Designing a minibinder against a Mycobacteriales carrier domain

The target was a carrier domain-containing protein from Mycobacteriales, possibly just one domain of it.

Target sequence: MNPAEFHELVVDETSLAIAVDDLKTPLDELPGWDSVYMLKLITAIEQRTGKPVSVSALLDARSLDDVRQAVAA

Starting binder, 75 residues: SNRKEEVKRLFEKFREMAKEINENPEEISEEDLEELIEIRDELIEKANIEDLSQRQIVALGLLFILIRRLEEKFQ

Co-folded model of the target and the binder:
């Protein structure tokens, strides 16, 4: 999933007011980010892709771009 | 406190197991599932949600997800 497609999914699921460049912002610094959003994103990603997302990769993710890369793998 | 350190160790053990499962998916067993359930049960007993970091909250959710995946695999 490329950055533009992933950004659209994030906005659709979370309604966050973020730009594509904000995917690289550390989650700790991302305005409006709530850990519950991670759980919603994982579910939506798996439904959309039909593929399980690596739990190990998500444990290490520090940004939404890290999550996007875990899906692409 | 001892509870916070125990909680930290439980999350570290989960992280190690998740890495092993990811690296050796063909070796996943029901014993792995039983161990993850035990970690979940200890975290529920010992953790205070208000004391968990944002990363620990995500890790807890991922633990529940991994358990559900393995339950479906072996059921």
């Amino acid at each position: 999933m490329n950055p533009a497609e992933f950004h659209e999914l994030v906005v659709d699921e979370t309604s966050l007011a973020i730009a594509v460049d904000d995917l690289k912002t550390p989650l700790d610094e991302l305005p409006g980010w709530d850990s519950v959003y991670m759980l919603k994103l994982i579910t939506a990603i798996e439904q959309r892709t039909g593929k399980p997302v690596s739990v190990s990769a998500l444990l290490d993710a520090r940004s939404l771009d890290d999550v996007r890369q875990a899906v692409a793998a | 406190s001892n509870r916070k350190e125990e909680v930290k160790r439980l999350f570290e053990k989960f992280r190690e197991m998740a890495k092993e499962i990811n690296e050796n998916p063909e070796e996943i067993s029901e014993e792995d599932l039983e161990e993850l359930i035990e970690i979940r049960d200890e975290l529920i007993e010992k953790a205070n949600i208000e004391d968990l970091s944002q990363r620990q909250i995500v890790a807890l959710g991922l633990l529940f997800i991994l358990i559900r995946r393995l339950e479906e695999k072996f059921q």

The site was mostly helical. Its nonpolar middle, target M38, I42, V55, L58 and L59, was bordered by serines S35, S54 and S56, the acids E46 and D60, and a loop carrying P52 and V53. The binder faced it with helices 1 and 3.

All structures and binding outcomes here were computed, with nothing measured in the lab. Each design applied one or more swaps to the working design, meaning the best binder so far.

1. L66R replaced a helix 3 leucine that rested against target V55. Predicted affinity fell sharply, and the binder could not be placed reliably. A long, charged side chain was probably a poor match for this nonpolar spot.

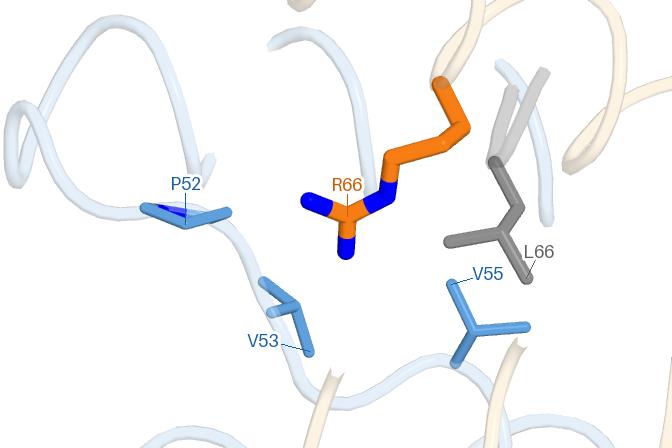
Binder L66R near target P52, V53 and V55, with the old side chain gray, the new one orange and target residues blue. Only one of the repeated predictions is pictured each time, with dashes for its possible hydrogen bonds; only those that persist from model to model count as bonds in the text.

2. R55K changed a helix 3 arginine that only grazed target L59, D60, A61 and R62. This design was predicted to bind worse. The lysine made no lasting contact, though the arginine had touched so little that the contacts hardly explained the loss.

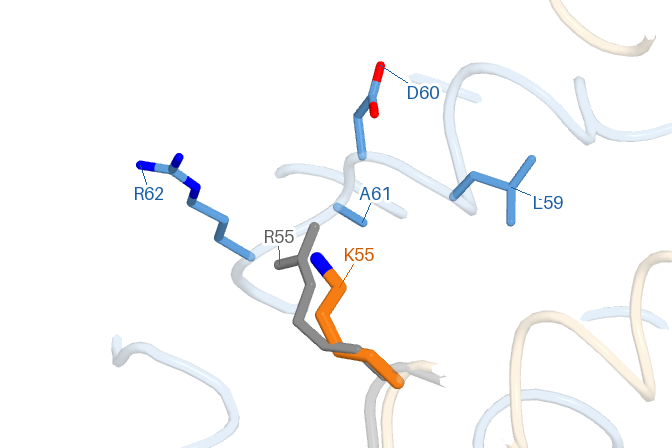
Binder R55K beside target L59, D60, A61 and R62.

3. A59L/L62I altered a helix 3 alanine at the edge of target L59 and a leucine seated on target L58 and L59. The pair was computed to be strongly unfavorable, leaving no dependable model of the complex. Extra bulk at binder position 59 or branching near the backbone at 62 could have spoiled the fit.

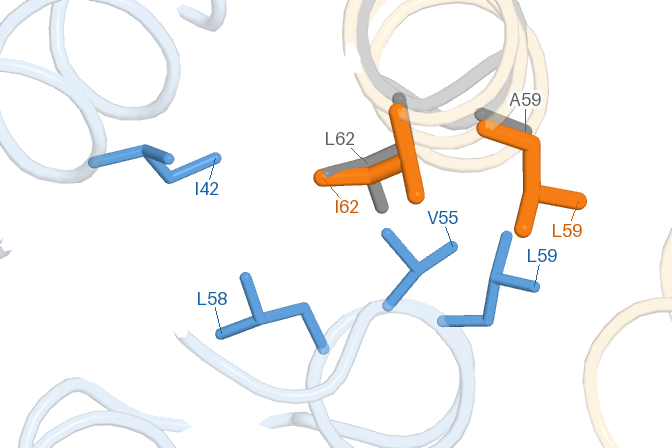
Binder A59L/L62I laid onto the earlier design's pose, with target I42, V55, L58 and L59.

4. I57V/L62V/R69W ran along helix 3. Binder I57 had brushed target S35, binder L62 had covered target L58 and L59, and binder R69 had formed a salt bridge with target E46, leaned on P52 and hydrogen-bonded to the V53 backbone. Predicted affinity dropped steeply, with no trustworthy pose. Thinner nonpolar packing and the missing charge were both plausible causes.

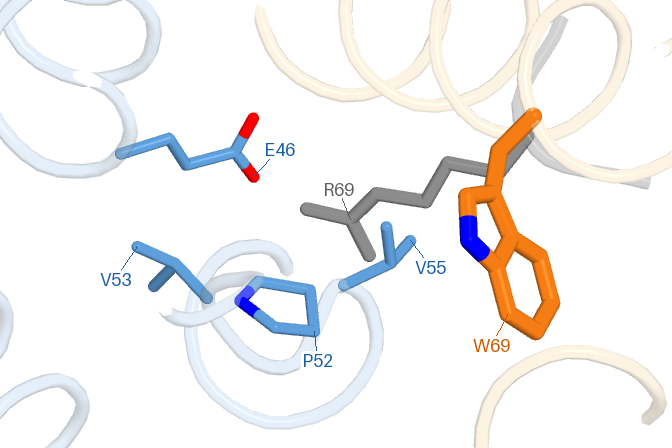
Binder R69W laid onto the earlier design's pose, with target E46, P52, V53 and V55.

5. N22E replaced a helix 1 asparagine that hydrogen-bonded to target S54 and lay against S56. Predicted affinity rose, and this became the working design. The glutamate bonded to the hydroxyls of target S54 and S56 and the backbone of V55 and S56, while packing against S54 and V55. Backbone NH groups at the start of a helix lack their usual partners, which likely made a carboxylate a good match. Elsewhere, binder R55 settled against target R62, and binder L66 eased off target V55.

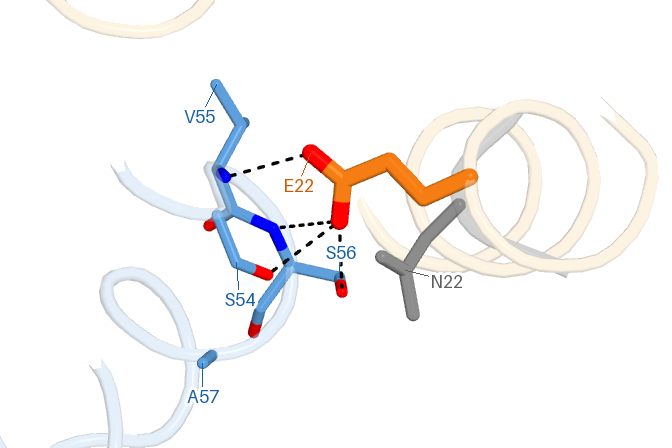
Binder N22E with target S54, V55, S56 and A57.

6. R15K exchanged a helix 1 arginine lying on target L59. Predicted affinity held about level, and the swap was not kept. Lysine preserved that packing and made a salt bridge with target D60, suggesting that either long, positive side chain could serve.

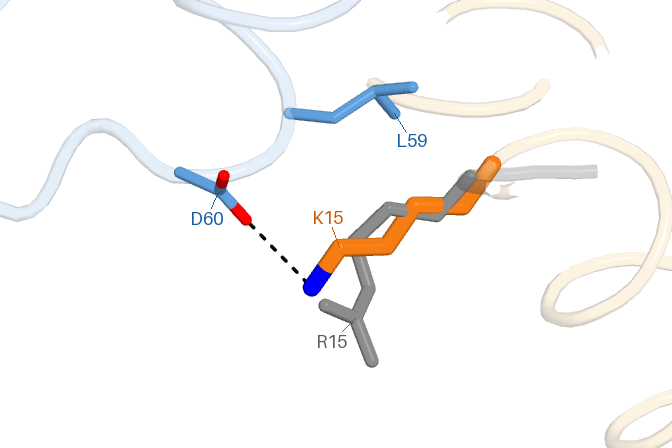
Binder R15K next to target L59 and D60.

7. R69K shortened the residue that paired with target E46 and bonded to the target V53 backbone. The swap was computed to be unfavorable. Lysine retained the salt bridge but lost the backbone bond, so arginine's broad, branched tip probably mattered for reaching both partners.

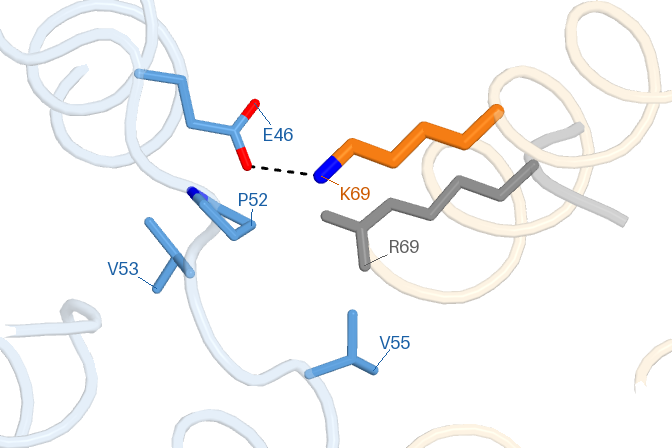
Binder R69K with target E46, P52, V53 and V55.

8. R55K/V58T changed two helix 3 residues. Binder R55 by now bonded to the backbone of target L59 and A61 while pressing against the like-charged target R62, and binder V58 sat on target S35 and M38. The result was predicted to bind better, and both swaps were carried forward. The lysine only skimmed target L59 and A61, and the threonine stayed on target M38. Relief of charge repulsion may have helped, but R55K alone had lowered predicted affinity in the starting binder, so neither swap could take sole credit.

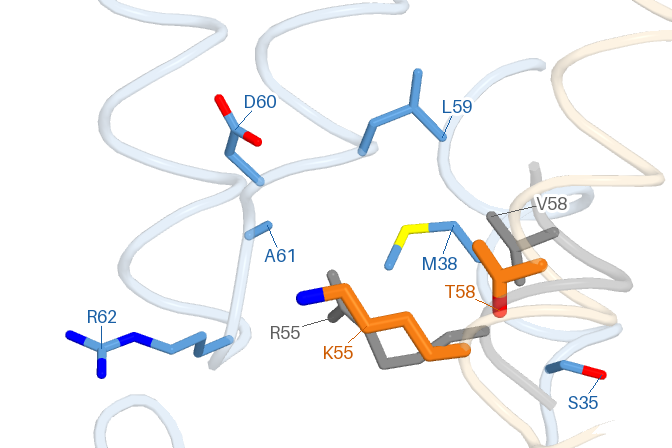
Binder R55K/V58T with target S35, M38, L59, D60, A61 and R62.

9. I57L/R69G altered the isoleucine against target S35 and removed the side chain engaging target E46, P52 and V53. Predicted affinity fell a long way. Glycine held none of those contacts, and leucine scarcely reached target S35. Binder E22 also lost its packing on target V55, and binder Q54 a hydrogen bond to target S35. Given design 7, losing the arginine was the likelier cause.

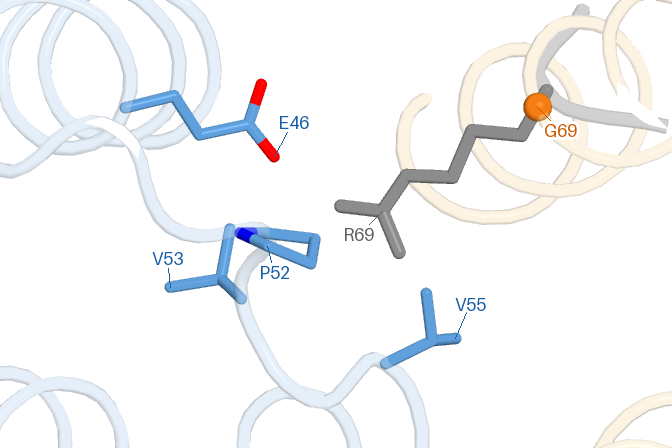
Binder R69G near target E46, P52, V53 and V55.

10. E72K reversed the charge of a residue with no regular target contact. The design was predicted to bind about as well as before and was set aside. Lysine found no partner either, presumably being too distant for its charge to matter.

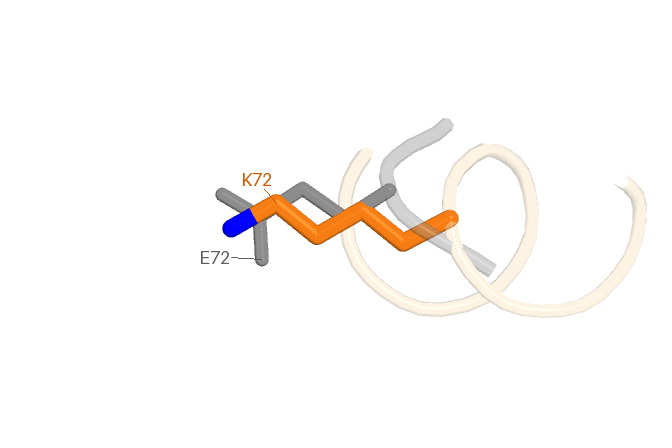
Binder E72K, with no target residue close enough to draw.

11. R15K/D51E changed the arginine touching target L59 and D60, plus a loop aspartate off the interface. Predicted affinity was essentially unchanged, so the working design stood. Lysine reproduced both the packing and the salt bridge, consistent with design 6, while the glutamate stayed clear of the target.

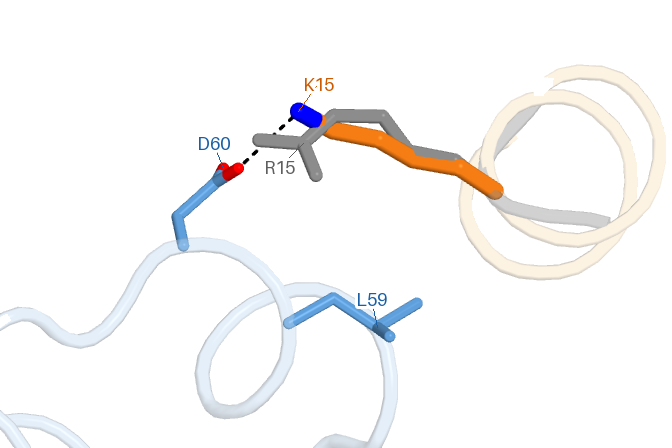
Binder R15K alongside target L59 and D60.

12. F14I/A18L/T58H replaced a helix 1 phenylalanine spanning target V55 and L59, an alanine just within reach of target V55, S56 and L59, and the threonine on target M38. The combination was computed to be highly unfavorable, and no convincing pose emerged. Removing the aromatic ring may have left a gap, or the larger residues may have crowded the interface, but these effects could not be separated.

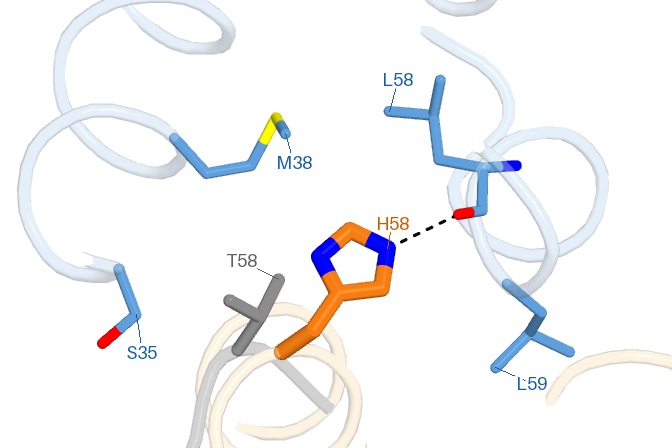
Binder T58H with target S35, M38, L58 and L59.

13. T58L/I65F enlarged the helix 3 residues resting on target M38 and I42, respectively. Predicted affinity fell. Leucine still met target M38, and phenylalanine spread over target I42, E46 and V55. However, binder F14 came off target V55, binder R69 came off target P52, and binder K55 approached the positive target R62. The added bulk seemed to disturb neighboring contacts.

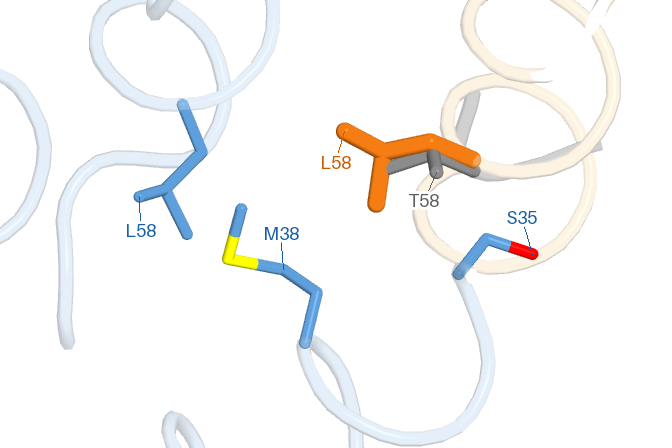
Binder T58L beside target S35, M38 and L58.

14. E34A trimmed a helix 2 glutamate that lay away from the interface. The swap was computed to be roughly neutral and was not retained. Alanine made no contact either, which probably explained the indifference.

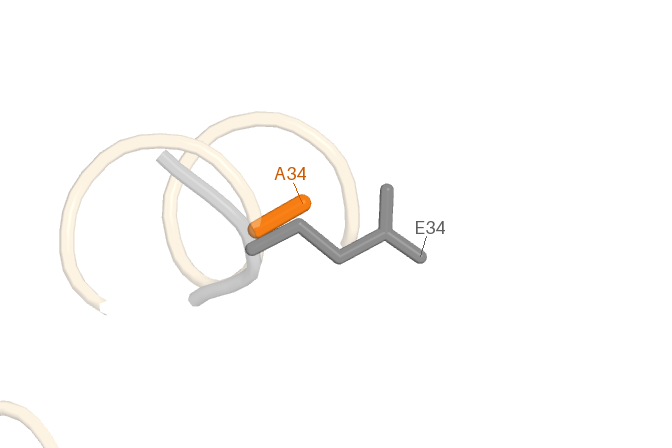
Binder E34A, with no target residue within drawing range.

15. Q54T/T58L replaced a helix 3 glutamine that lay against target S35, bonding to its hydroxyl and backbone, and the threonine on target M38. This pair was predicted to bind worse. Binder T54 hardly reached target S35, while the leucine covered target M38 and L39. The extra nonpolar contact apparently did not repay the lost hydrogen bonds, though T58L, shared with design 13, may itself have been a liability.

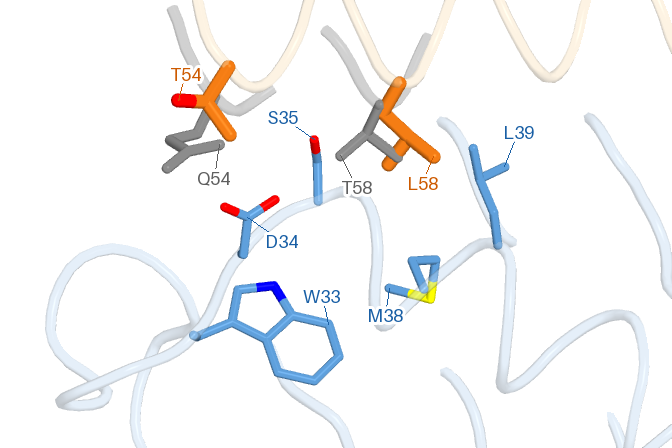
Binder Q54T/T58L with target W33, D34, S35, M38 and L39.

16. I57L/A59L/I65Y changed residues that, in order, rested on target S35, grazed target L59 and sat against target I42. Predicted affinity went down. The leucines packed against target S35 and L59, and tyrosine touched target I42, E46, V53 and V55, hydrogen-bonding to E46 and the V53 backbone. Binder helix 1 also gained contact with target L59. Yet binder F14 left target V55, and binder Q54 lost its bonds to target S35, losses that may have outweighed the gains.

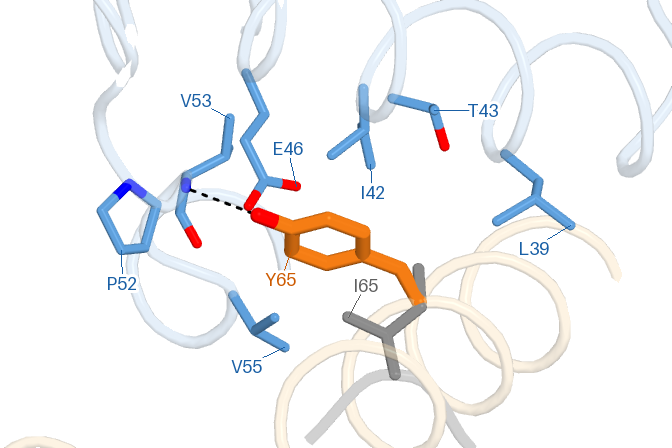
Binder I65Y among target L39, I42, T43, E46, P52, V53 and V55.

17. I44E put a charge in place of a helix 2 isoleucine with no sustained target contact. Little changed in predicted affinity, and the working design was left alone. The glutamate also stayed off the interface, although this result said little about the binder's own stability.

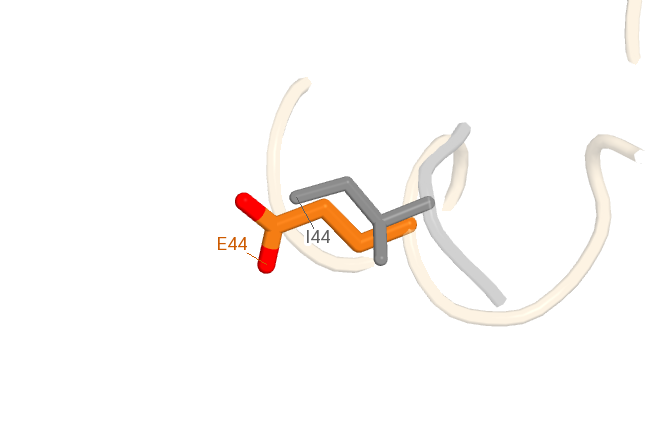
Binder I44E, with no target residue near enough to show.

18. E23D/I57L/I65K changed a noncontacting helix 1 glutamate and the isoleucines on target S35 and I42. The set was computed to be favorable and became the working design. Lysine kept the packing on target I42 and added a salt bridge to target E46. The aspartate touched nothing steadily, the leucine only brushed target S35, and binder Q54 gained contact with target D34. Lysine's nonpolar stem and charged tip offered the likeliest explanation, but that swap was never tested alone.

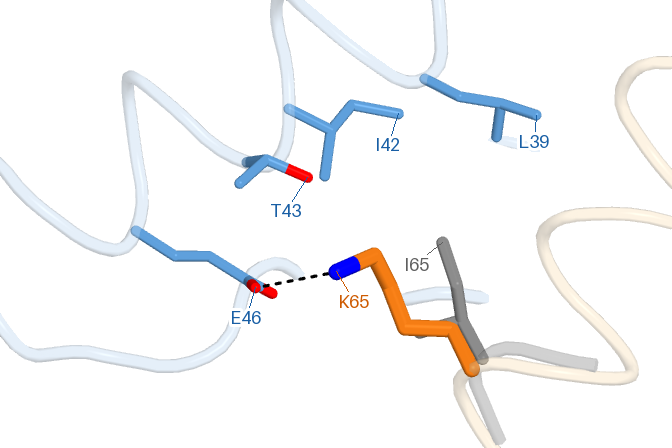
Binder I65K with target L39, I42, T43 and E46.

19. I49P/L66R replaced a loop isoleucine outside the interface and a leucine now in only faint contact with target V55. The design was predicted to bind far worse. Proline made no contact, while arginine reached target E46 and the V53 backbone, partners already served by binder R69. Despite some new packing elsewhere, binder F14 lost target L59, binder A18 lost target S56, and binder E22 lost its bond to that serine's backbone. Together with design 1, this suggested that arginine here upset the fit, though proline may have contributed.

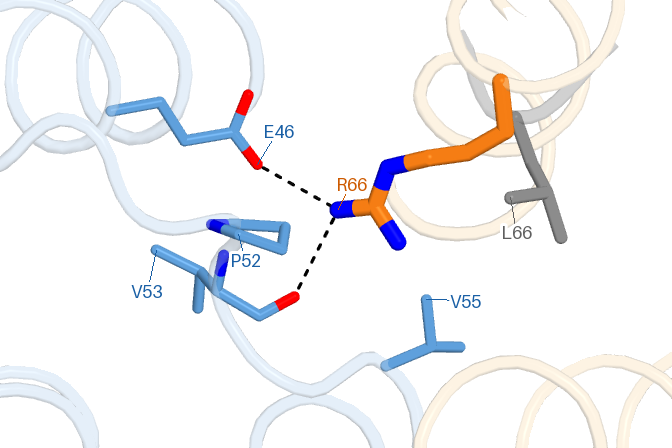
Binder L66R with target E46, P52, V53 and V55, the old binder laid onto the new pose.

The best overall was design 18, carrying N22E/E23D/R55K/I57L/V58T/I65K. It was predicted to bind far better than the starting binder, with a confidently modelled interface.

Final sequence: SNRKEEVKRLFEKFREMAKEIEDNPEEISEEDLEELIEIRDELIEKANIEDLSQKQLTALGLLFKLIRRLEEKFQ

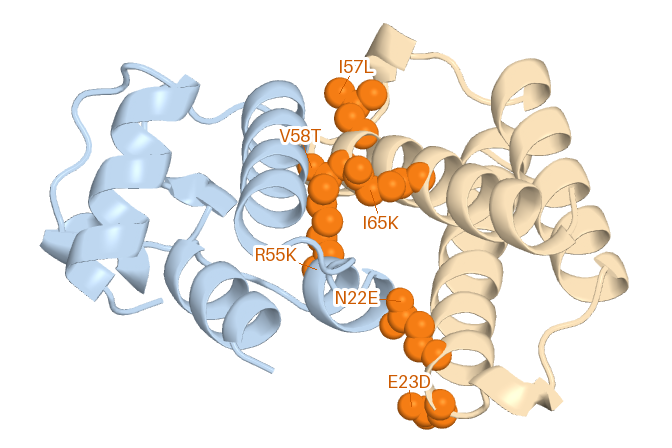
The whole final complex, with the target pale blue, the binder pale orange and side chains that differ from the start as orange spheres.

The predictions favored a closely fitted nonpolar center, with binder F14 on target V55 and L59, binder L62 on target L58 and L59, and the small binder A18 beside target S56. Designs changing these residues had much lower predicted affinity, although each included other swaps. A compact threonine at binder position 58 covered target M38.

Around that center, they favored polar side chains with enough reach. Glutamate at binder position 22, facing target S54 to S56, gave the only gain traced to a single swap. Arginine at binder 69 linked target E46 and the V53 backbone, lysine at binder 65 spanned target I42 and E46, and glutamine at binder 54 held target S35. Either arginine or lysine suited binder 15, opposite target L59 and D60.

The predictions argued against arginine at binder position 66, against giving up binder R69, and, less certainly, against aromatic rings at binder 65 or larger residues at 58 and 59. Swaps confined to noncontacting positions made little difference, and new contacts often failed to raise predicted affinity when established ones were lost along the way.